User: The target is the SEA domain of mouse uromodulin-like 1: DAQVFQVTIRIMDRNLTEQILDCSSGEFWNFSRQLFHEVQNSFPQAISDLYRQGRLRMQIVSLQAGSLVVTLRLTLQDPDFSVGVHTLTPMLPVLSVSNVFQVDQQRTFVQDWDE

The starting antibody Fv, with each chain (H: and L:) numbered sequentially, is: VH: EVQLVESGGGLVQPGGSLRLSCAASGFTISNYSMNWVRQAPGKGLEWVGEIRKPFGGVTTHYAESVKGRFTISRDDSKNSLYLQMNSLKTEDTAVYYCARMPDPFVYYTDEELKNSPWGQGTTVTVSS VL: DIVMTQTPLSLSVTPGQPASISCKSSQSVVFPNGITRLNWVLQKPGQSPQRLIYEVSNRASGVPDRFSGSGSGTDFTLKISRVEAEDVGVYYCMQNVRLPTFGQGTKLEIK

Computed backbone of the complex, before any changes:
Amino acid sequence: DAQVFQVTIRIMDRNLTEQILDCSSGEFWNFSRQLFHEVQNSFPQAISDLYRQGRLRMQIVSLQAGSLVVTLRLTLQDPDFSVGVHTLTPMLPVLSVSNVFQVDQQRTFVQDWDE
Amino acid sequence: EVQLVESGGGLVQPGGSLRLSCAASGFTISNYSMNWVRQAPGKGLEWVGEIRKPFGGVTTHYAESVKGRFTISRDDSKNSLYLQMNSLKTEDTAVYYCARMPDPFVYYTDEELKNSPWGQGTTVTVSS
Amino acid sequence: DIVMTQTPLSLSVTPGQPASISCKSSQSVVFPNGITRLNWVLQKPGQSPQRLIYEVSNRASGVPDRFSGSGSGTDFTLKISRVEAEDVGVYYCMQNVRLPTFGQGTKLEIK
Repeated sequence: DAQVFQVTIRIMDRNLTEQILDCSSGEFWNFSRQLFHEVQNSFPQAISDLYRQGRLRMQIVSLQAGSLVVTLRLTLQDPDFSVGVHTLTPMLPVLSVSNVFQVDQQRTFVQDWDE
Repeated sequence: EVQLVESGGGLVQPGGSLRLSCAASGFTISNYSMNWVRQAPGKGLEWVGEIRKPFGGVTTHYAESVKGRFTISRDDSKNSLYLQMNSLKTEDTAVYYCARMPDPFVYYTDEELKNSPWGQGTTVTVSS
Repeated sequence: DIVMTQTPLSLSVTPGQPASISCKSSQSVVFPNGITRLNWVLQKPGQSPQRLIYEVSNRASGVPDRFSGSGSGTDFTLKISRVEAEDVGVYYCMQNVRLPTFGQGTKLEIK
């Protein structure tokens, strides 16, 4: 079974540009790598274990203005433990002290994926 | 498991049209960059075009040699990729492969990256 | 477009001996934080292409450990430590940082 969450991150020291929206550009690739690395490093241990086991999928689903607002979809494939939004919220304070991005803690949050 | 199967190849005269299909199984095509690659007899591999679904929208790109004549589309309900080829030229004669490639908006699982299928190909011959 | 240039274009190898194929890109396919979208693809005689190596050095599923990839920036190498008869075919390097492009191919044959 897959469980799906949304992580919304507001990054104050980046701006929405045409280059960052162009998925073939170097700016997009640099940004996406830095973003995925910082998000991966913010995971609590149980989530990091799923990631290392190749059972975590991360997808950028939206980039919007407001400095830069990123929406990620996280998919946890067959977790062998109980997961919910509370499982992921410990990543938020870690993201807030990132050395790579100035993250707005008040506009950075996790919720269940609701389509 | 993950598999791509092309069909629709055949013999066609210059100026004609042909539609190729690529049926995918074992994965969802909207999660990837789906590509057409061709190989003319005795030649190397040549990328033809791609289709992706970033942010819920559809984006296509084409090699200059086919732009304006070829159109890539997909039907997500049938998990299938298509290549519509119009105004065919003799230099379009090739084996056409569909191939799954990573979408840059997605960080994939190890299983997804290690199993990146190519189809078996379908032959298009354009001659008078 | 990023041009991928392979050398040599043809290679004859005695079984059991090593082989090395070079690939150079006209532009960097390495982002500043280390991600490189450089792949190696093998097409055996009469078969469809199959991916051997992704992201410079990672072997695809089912690829023997005698195949290894390396490189950085614009210079990449595929090595086969001990060539076997089943390794015959055409080897392509390919980047998919921007619109995908392939090298010209290197035909590997057995002496």

Expert: Every structure and change in binding discussed here is predicted, not measured.

User: What do L:P32H, L:V97F and L:R98Q do together?

Expert: The original residues graze target N30, W29 and G26, respectively. Computed binding goes down sharply. No reliable pose emerges, so contacts cannot explain the drop.

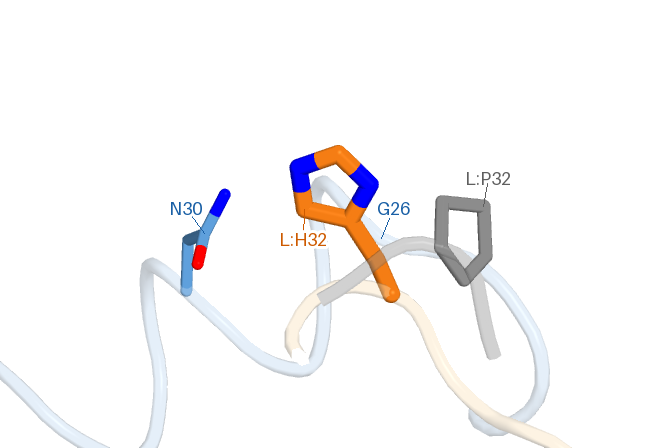
L:P32H near target G26 and N30, with the old binder overlaid on the new pose (old side chain gray, new orange, target blue). Throughout, dashed lines are the polar contacts of just the one model drawn; the text counts only contacts that most of the models share.

User: What about H:F105Y with H:E112D?

Expert: In CDR-H3, H:F105 rests on target C23 and F28 and pairs backbones with I60, while H:E112 forms a salt bridge with target R57. Computed binding falls steeply, and the mutant's placement is uncertain. Either the added hydroxyl or the shorter acid could be responsible.

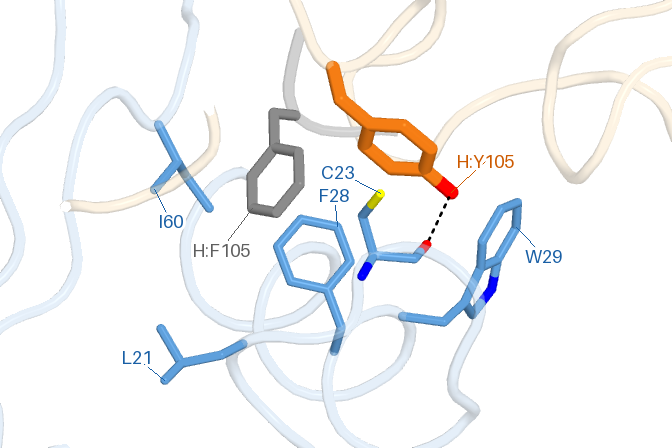
H:F105Y among target L21, C23, F28, W29 and I60.

User: And H:M101D, H:D103S and H:D110E?

Expert: Only H:D110 has a steady contact, with target G54. Computed binding goes up, making this mutant the incumbent. H:S103 brushes target W29, H:E110 brushes Y51, and H:D101 has no lasting partner. The pose shifts: the backbones of H:P104 and H:Y108 hydrogen-bond to target S32 and Y51, and H:Y107 reaches Q40, while some light-chain packing is lost. The substitutions may work by reseating CDR-H3, though none can be credited individually.

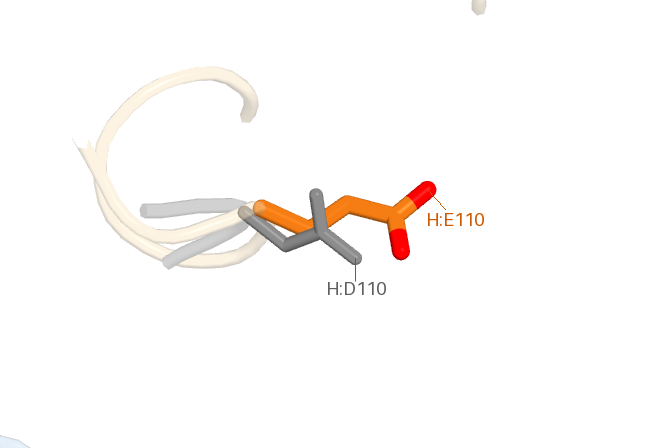
H:D110E, with the old binder overlaid on the new pose.

User: How does H:N31E fare?

Expert: H:N31, in CDR-H1, only skims target R57 and Q59. With glutamate, computed binding goes up, and the substitution is kept. H:E31 lies against target R57 and forms a salt bridge with it, so charge pairing probably explains the gain.

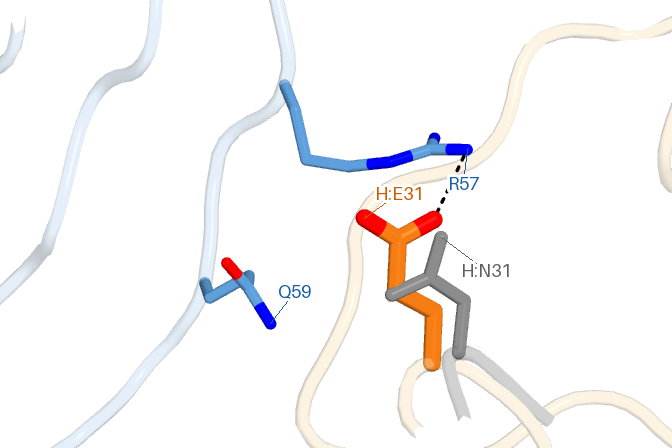
H:N31E beside target R57 and Q59.

User: What happens with H:E31D, H:Y108P and L:R37Y?

Expert: H:E31 pairs with target R57, the H:Y108 backbone bonds to Y51, and L:R37 leans on W29. Computed binding goes down a long way. H:D31 keeps the salt bridge and L:Y37 contacts target G26 and W29, but H:P108 loses the backbone bond. Proline may distort the loop, or the arginine may be missed; added light-chain contacts do not compensate.

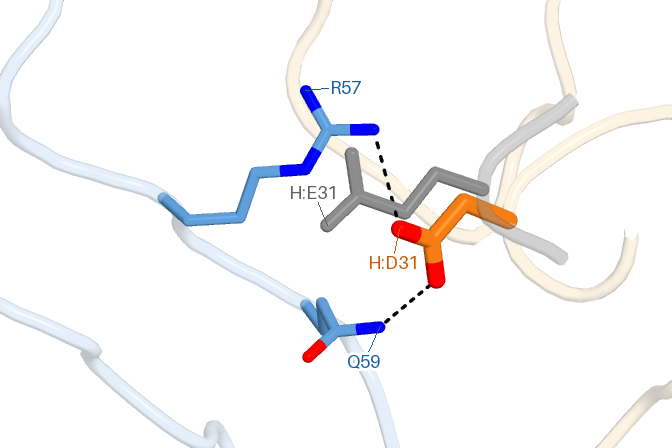
H:E31D beside target R57 and Q59.

User: What about H:V106M with L:N33Q?

Expert: H:V106 sits against target R57 and Q59, and L:N33 grazes N30. Computed binding is about level, so the incumbent stays. H:M106 keeps the same partners, and L:Q33 spreads over target G26, E27 and N30. Lost packing at target S62 and R33 may offset that gain.

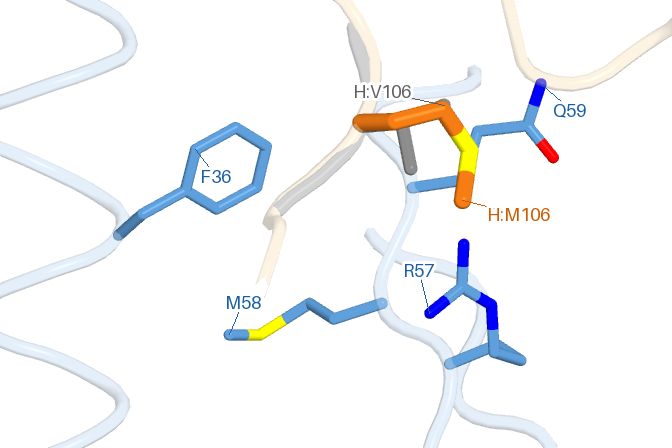
H:V106M near target F36, R57, M58 and Q59.

User: And H:E31N with H:P54G?

Expert: H:E31 holds its salt bridge to target R57, while H:P54, in CDR-H2, lightly touches C23. Computed binding goes up, and this becomes the incumbent. H:N31 hydrogen-bonds to target Q59, and H:F55 leaves V61 and gains L21 and F28. Since asparagine did worse than glutamate while the proline was present, the glycine is the likely source, perhaps freeing the loop to settle H:F55 against hydrophobic residues.

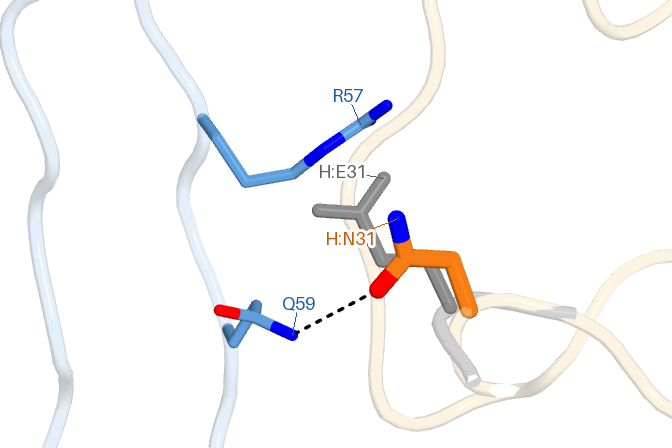
H:E31N beside target R57 and Q59.

User: What does L:R37Y do alone?

Expert: L:R37, in CDR-L1, lies against target W29. Replacing it sends computed binding far down. The antibody adopts another pose, with L:Y37 just grazing target R57. Arginine can stack its positive charge on a tryptophan ring, which may help fix the orientation. This substitution could also account for the earlier drop that included it.

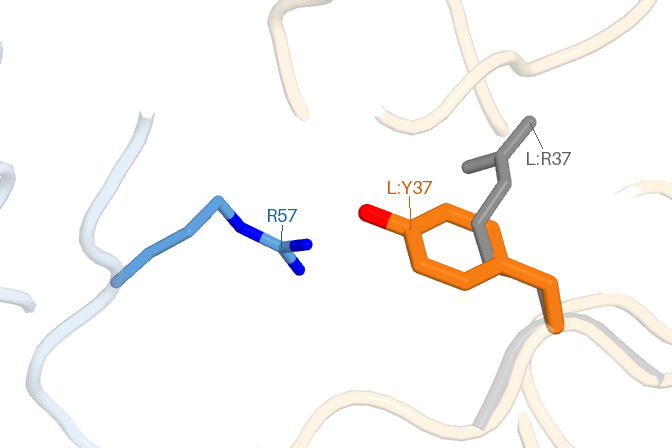
L:R37Y near target R57, with the old binder overlaid on the new pose.

User: How about H:Y107S?

Expert: H:Y107 contacts target F36, Q40, Y51 and M58, and its backbone bonds to R57 and M58. Computed binding hardly moves, and the incumbent stands. Serine gives up target Q40 and Y51 but keeps the rest and adds a hydrogen bond to the M58 backbone. The main chain seems to matter more here than the ring.

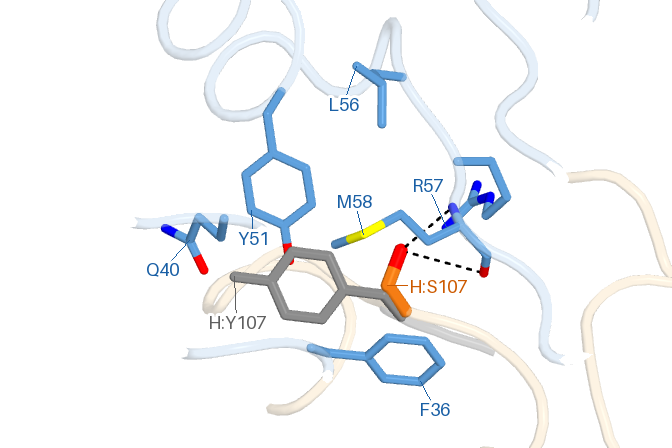
H:Y107S among target F36, Q40, Y51, R57 and M58.

User: What comes of H:V106A, H:E112D and L:P32S?

Expert: H:V106 and H:E112 both engage target R57, and L:P32 skims N30. There is a large drop in computed binding. H:A106 and L:S32 make only glancing contacts, and H:Y107 loses its backbone bond to target R57, although H:D112 retains the salt bridge. Shorter side chains may support CDR-H3 less well, but their effects cannot be separated.

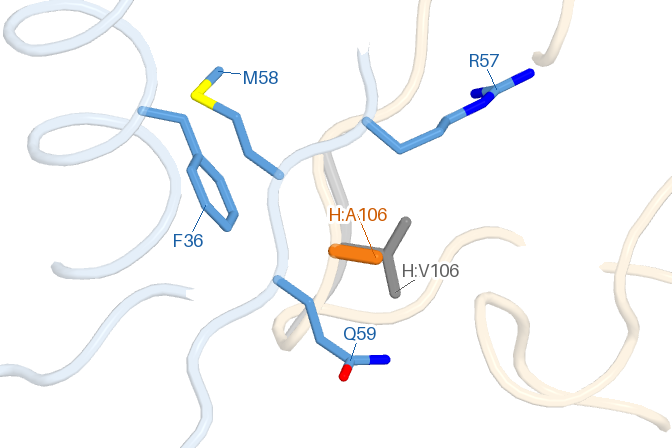
H:V106A near target F36, R57, M58 and Q59.

User: And L:N33S?

Expert: L:N33 brushes target N30 and Q34. Computed binding stays about the same, so serine is not adopted. It hydrogen-bonds to target N30 and rests on Q34, while H:N31 loses its bond to Q59, possibly an even trade.

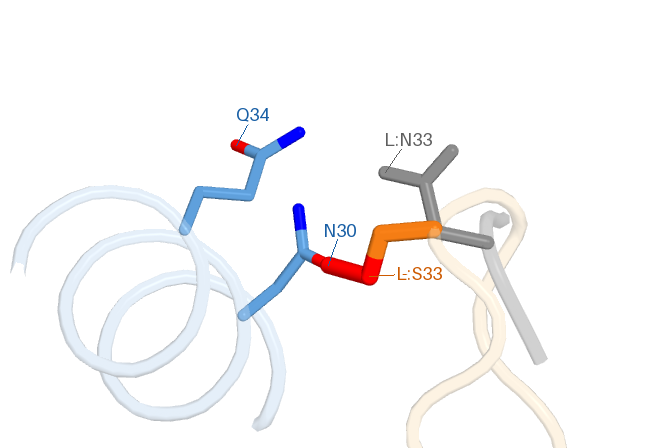
L:N33S beside target N30 and Q34.

User: What does L:I35T change?

Expert: L:I35 lies against target N30 and R33. The substitution leaves computed binding essentially unchanged and is not kept. Threonine hydrogen-bonds to target R33 and L:F31 gains W29 and N30, but H:R52 lets go of C23. This polar patch appears to accept either packing or hydrogen bonding.

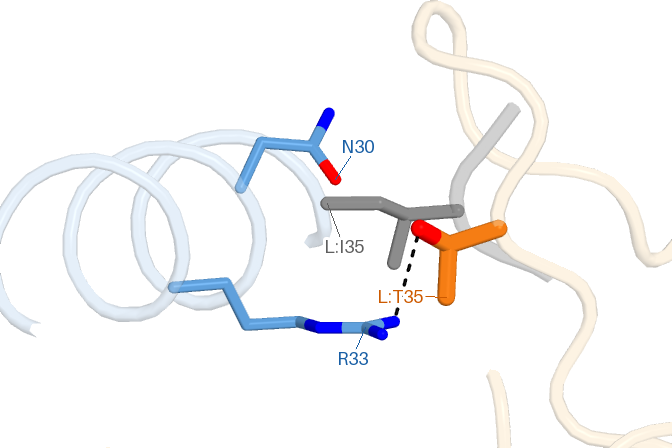
L:I35T beside target N30 and R33.

User: What about H:G56P, H:D101M and H:S103D?

Expert: H:S103 grazes target W29; the others have no stable contact. Computed binding goes down heavily. None of the new residues steadily touches the target, yet H:R52 loses target C23, H:F55 trades F28 for I60 and V61, and H:K53 approaches the similarly charged R73. Loop shape is the likely cause, through the proline, the reversions in CDR-H3, or both.

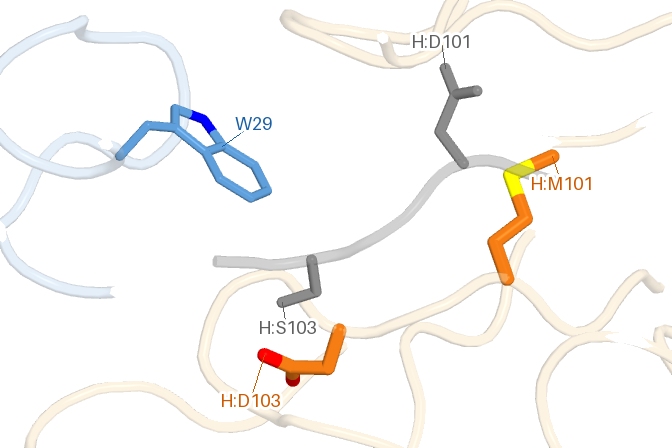
H:S103D and H:D101M near target W29.

User: And L:N33D with L:R37Y?

Expert: L:N33 skims target N30 and Q34, and L:R37 rests on W29. Computed binding plunges, with no dependable pose. L:R37Y alone already causes a large drop, so the aspartate's effect is unknown.

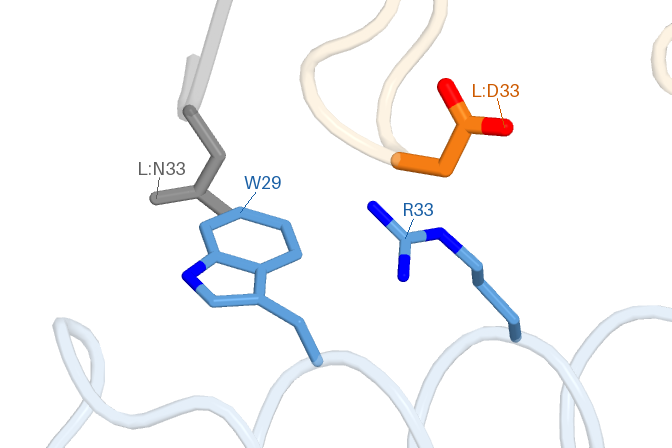
L:N33D with target W29 and R33, the old binder overlaid on the new pose.

User: What does H:F105Y do by itself?

Expert: H:F105 nestles against target C23, F28 and I60. Computed binding goes down sharply. Tyrosine keeps the backbone bond to target I60 but no longer packs against it; H:Y107 also loses its bond to R57, and H:K53 nears R73. The hydroxyl probably fits poorly in this hydrophobic site, which could also explain the drop alongside H:E112D.

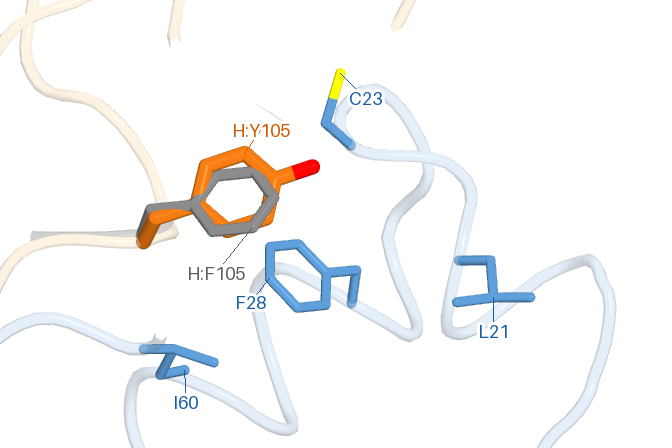
H:F105Y among target L21, C23, F28 and I60.

User: Which design is best overall, and what does this target want?

Expert: The incumbent carries H:P54G, H:M101D, H:D103S and H:D110E, with computed binding far above the start and a confidently predicted interface: VH: EVQLVESGGGLVQPGGSLRLSCAASGFTISNYSMNWVRQAPGKGLEWVGEIRKGFGGVTTHYAESVKGRFTISRDDSKNSLYLQMNSLKTEDTAVYYCARDPSPFVYYTEEELKNSPWGQGTTVTVSS VL: DIVMTQTPLSLSVTPGQPASISCKSSQSVVFPNGITRLNWVLQKPGQSPQRLIYEVSNRASGVPDRFSGSGSGTDFTLKISRVEAEDVGVYYCMQNVRLPTFGQGTKLEIK

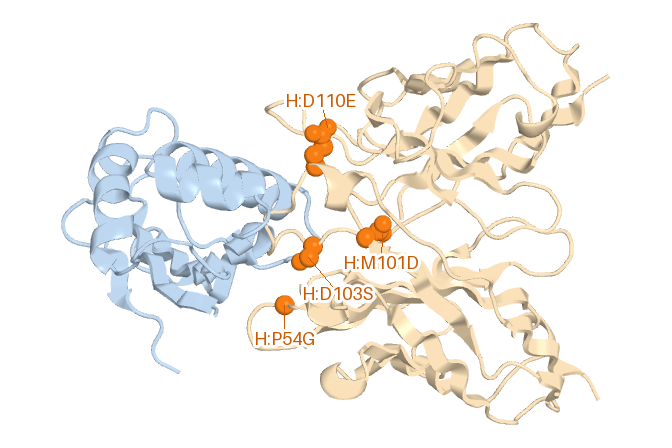
The final complex, target pale blue and binder pale orange, with side chains that differ from the start as orange spheres.

The predictions favor a CDR-H3 whose backbone pairs with the target strand at M58 and I60, with phenylalanines at H:105 and H:55 covering the hydrophobic patch around target C23 and F28. Target R57 is met by H:E112 and by valine or methionine at H:106. Along the target's helix, L:R37 lies on W29 and L:E55 forms a salt bridge with R33.

They also favor residues that appear to shape the loops while making little contact: glycine at H:54, and H:D101, H:S103 and H:E110 as a set. Serine is tolerated at H:107 and L:33, as is threonine at L:35. Tyrosine at H:105 or L:37 is clearly disfavored. Prolines at H:56 and H:108, alanine at H:106 and aspartate at H:112 are suspect, though each appears only in combination with other substitutions.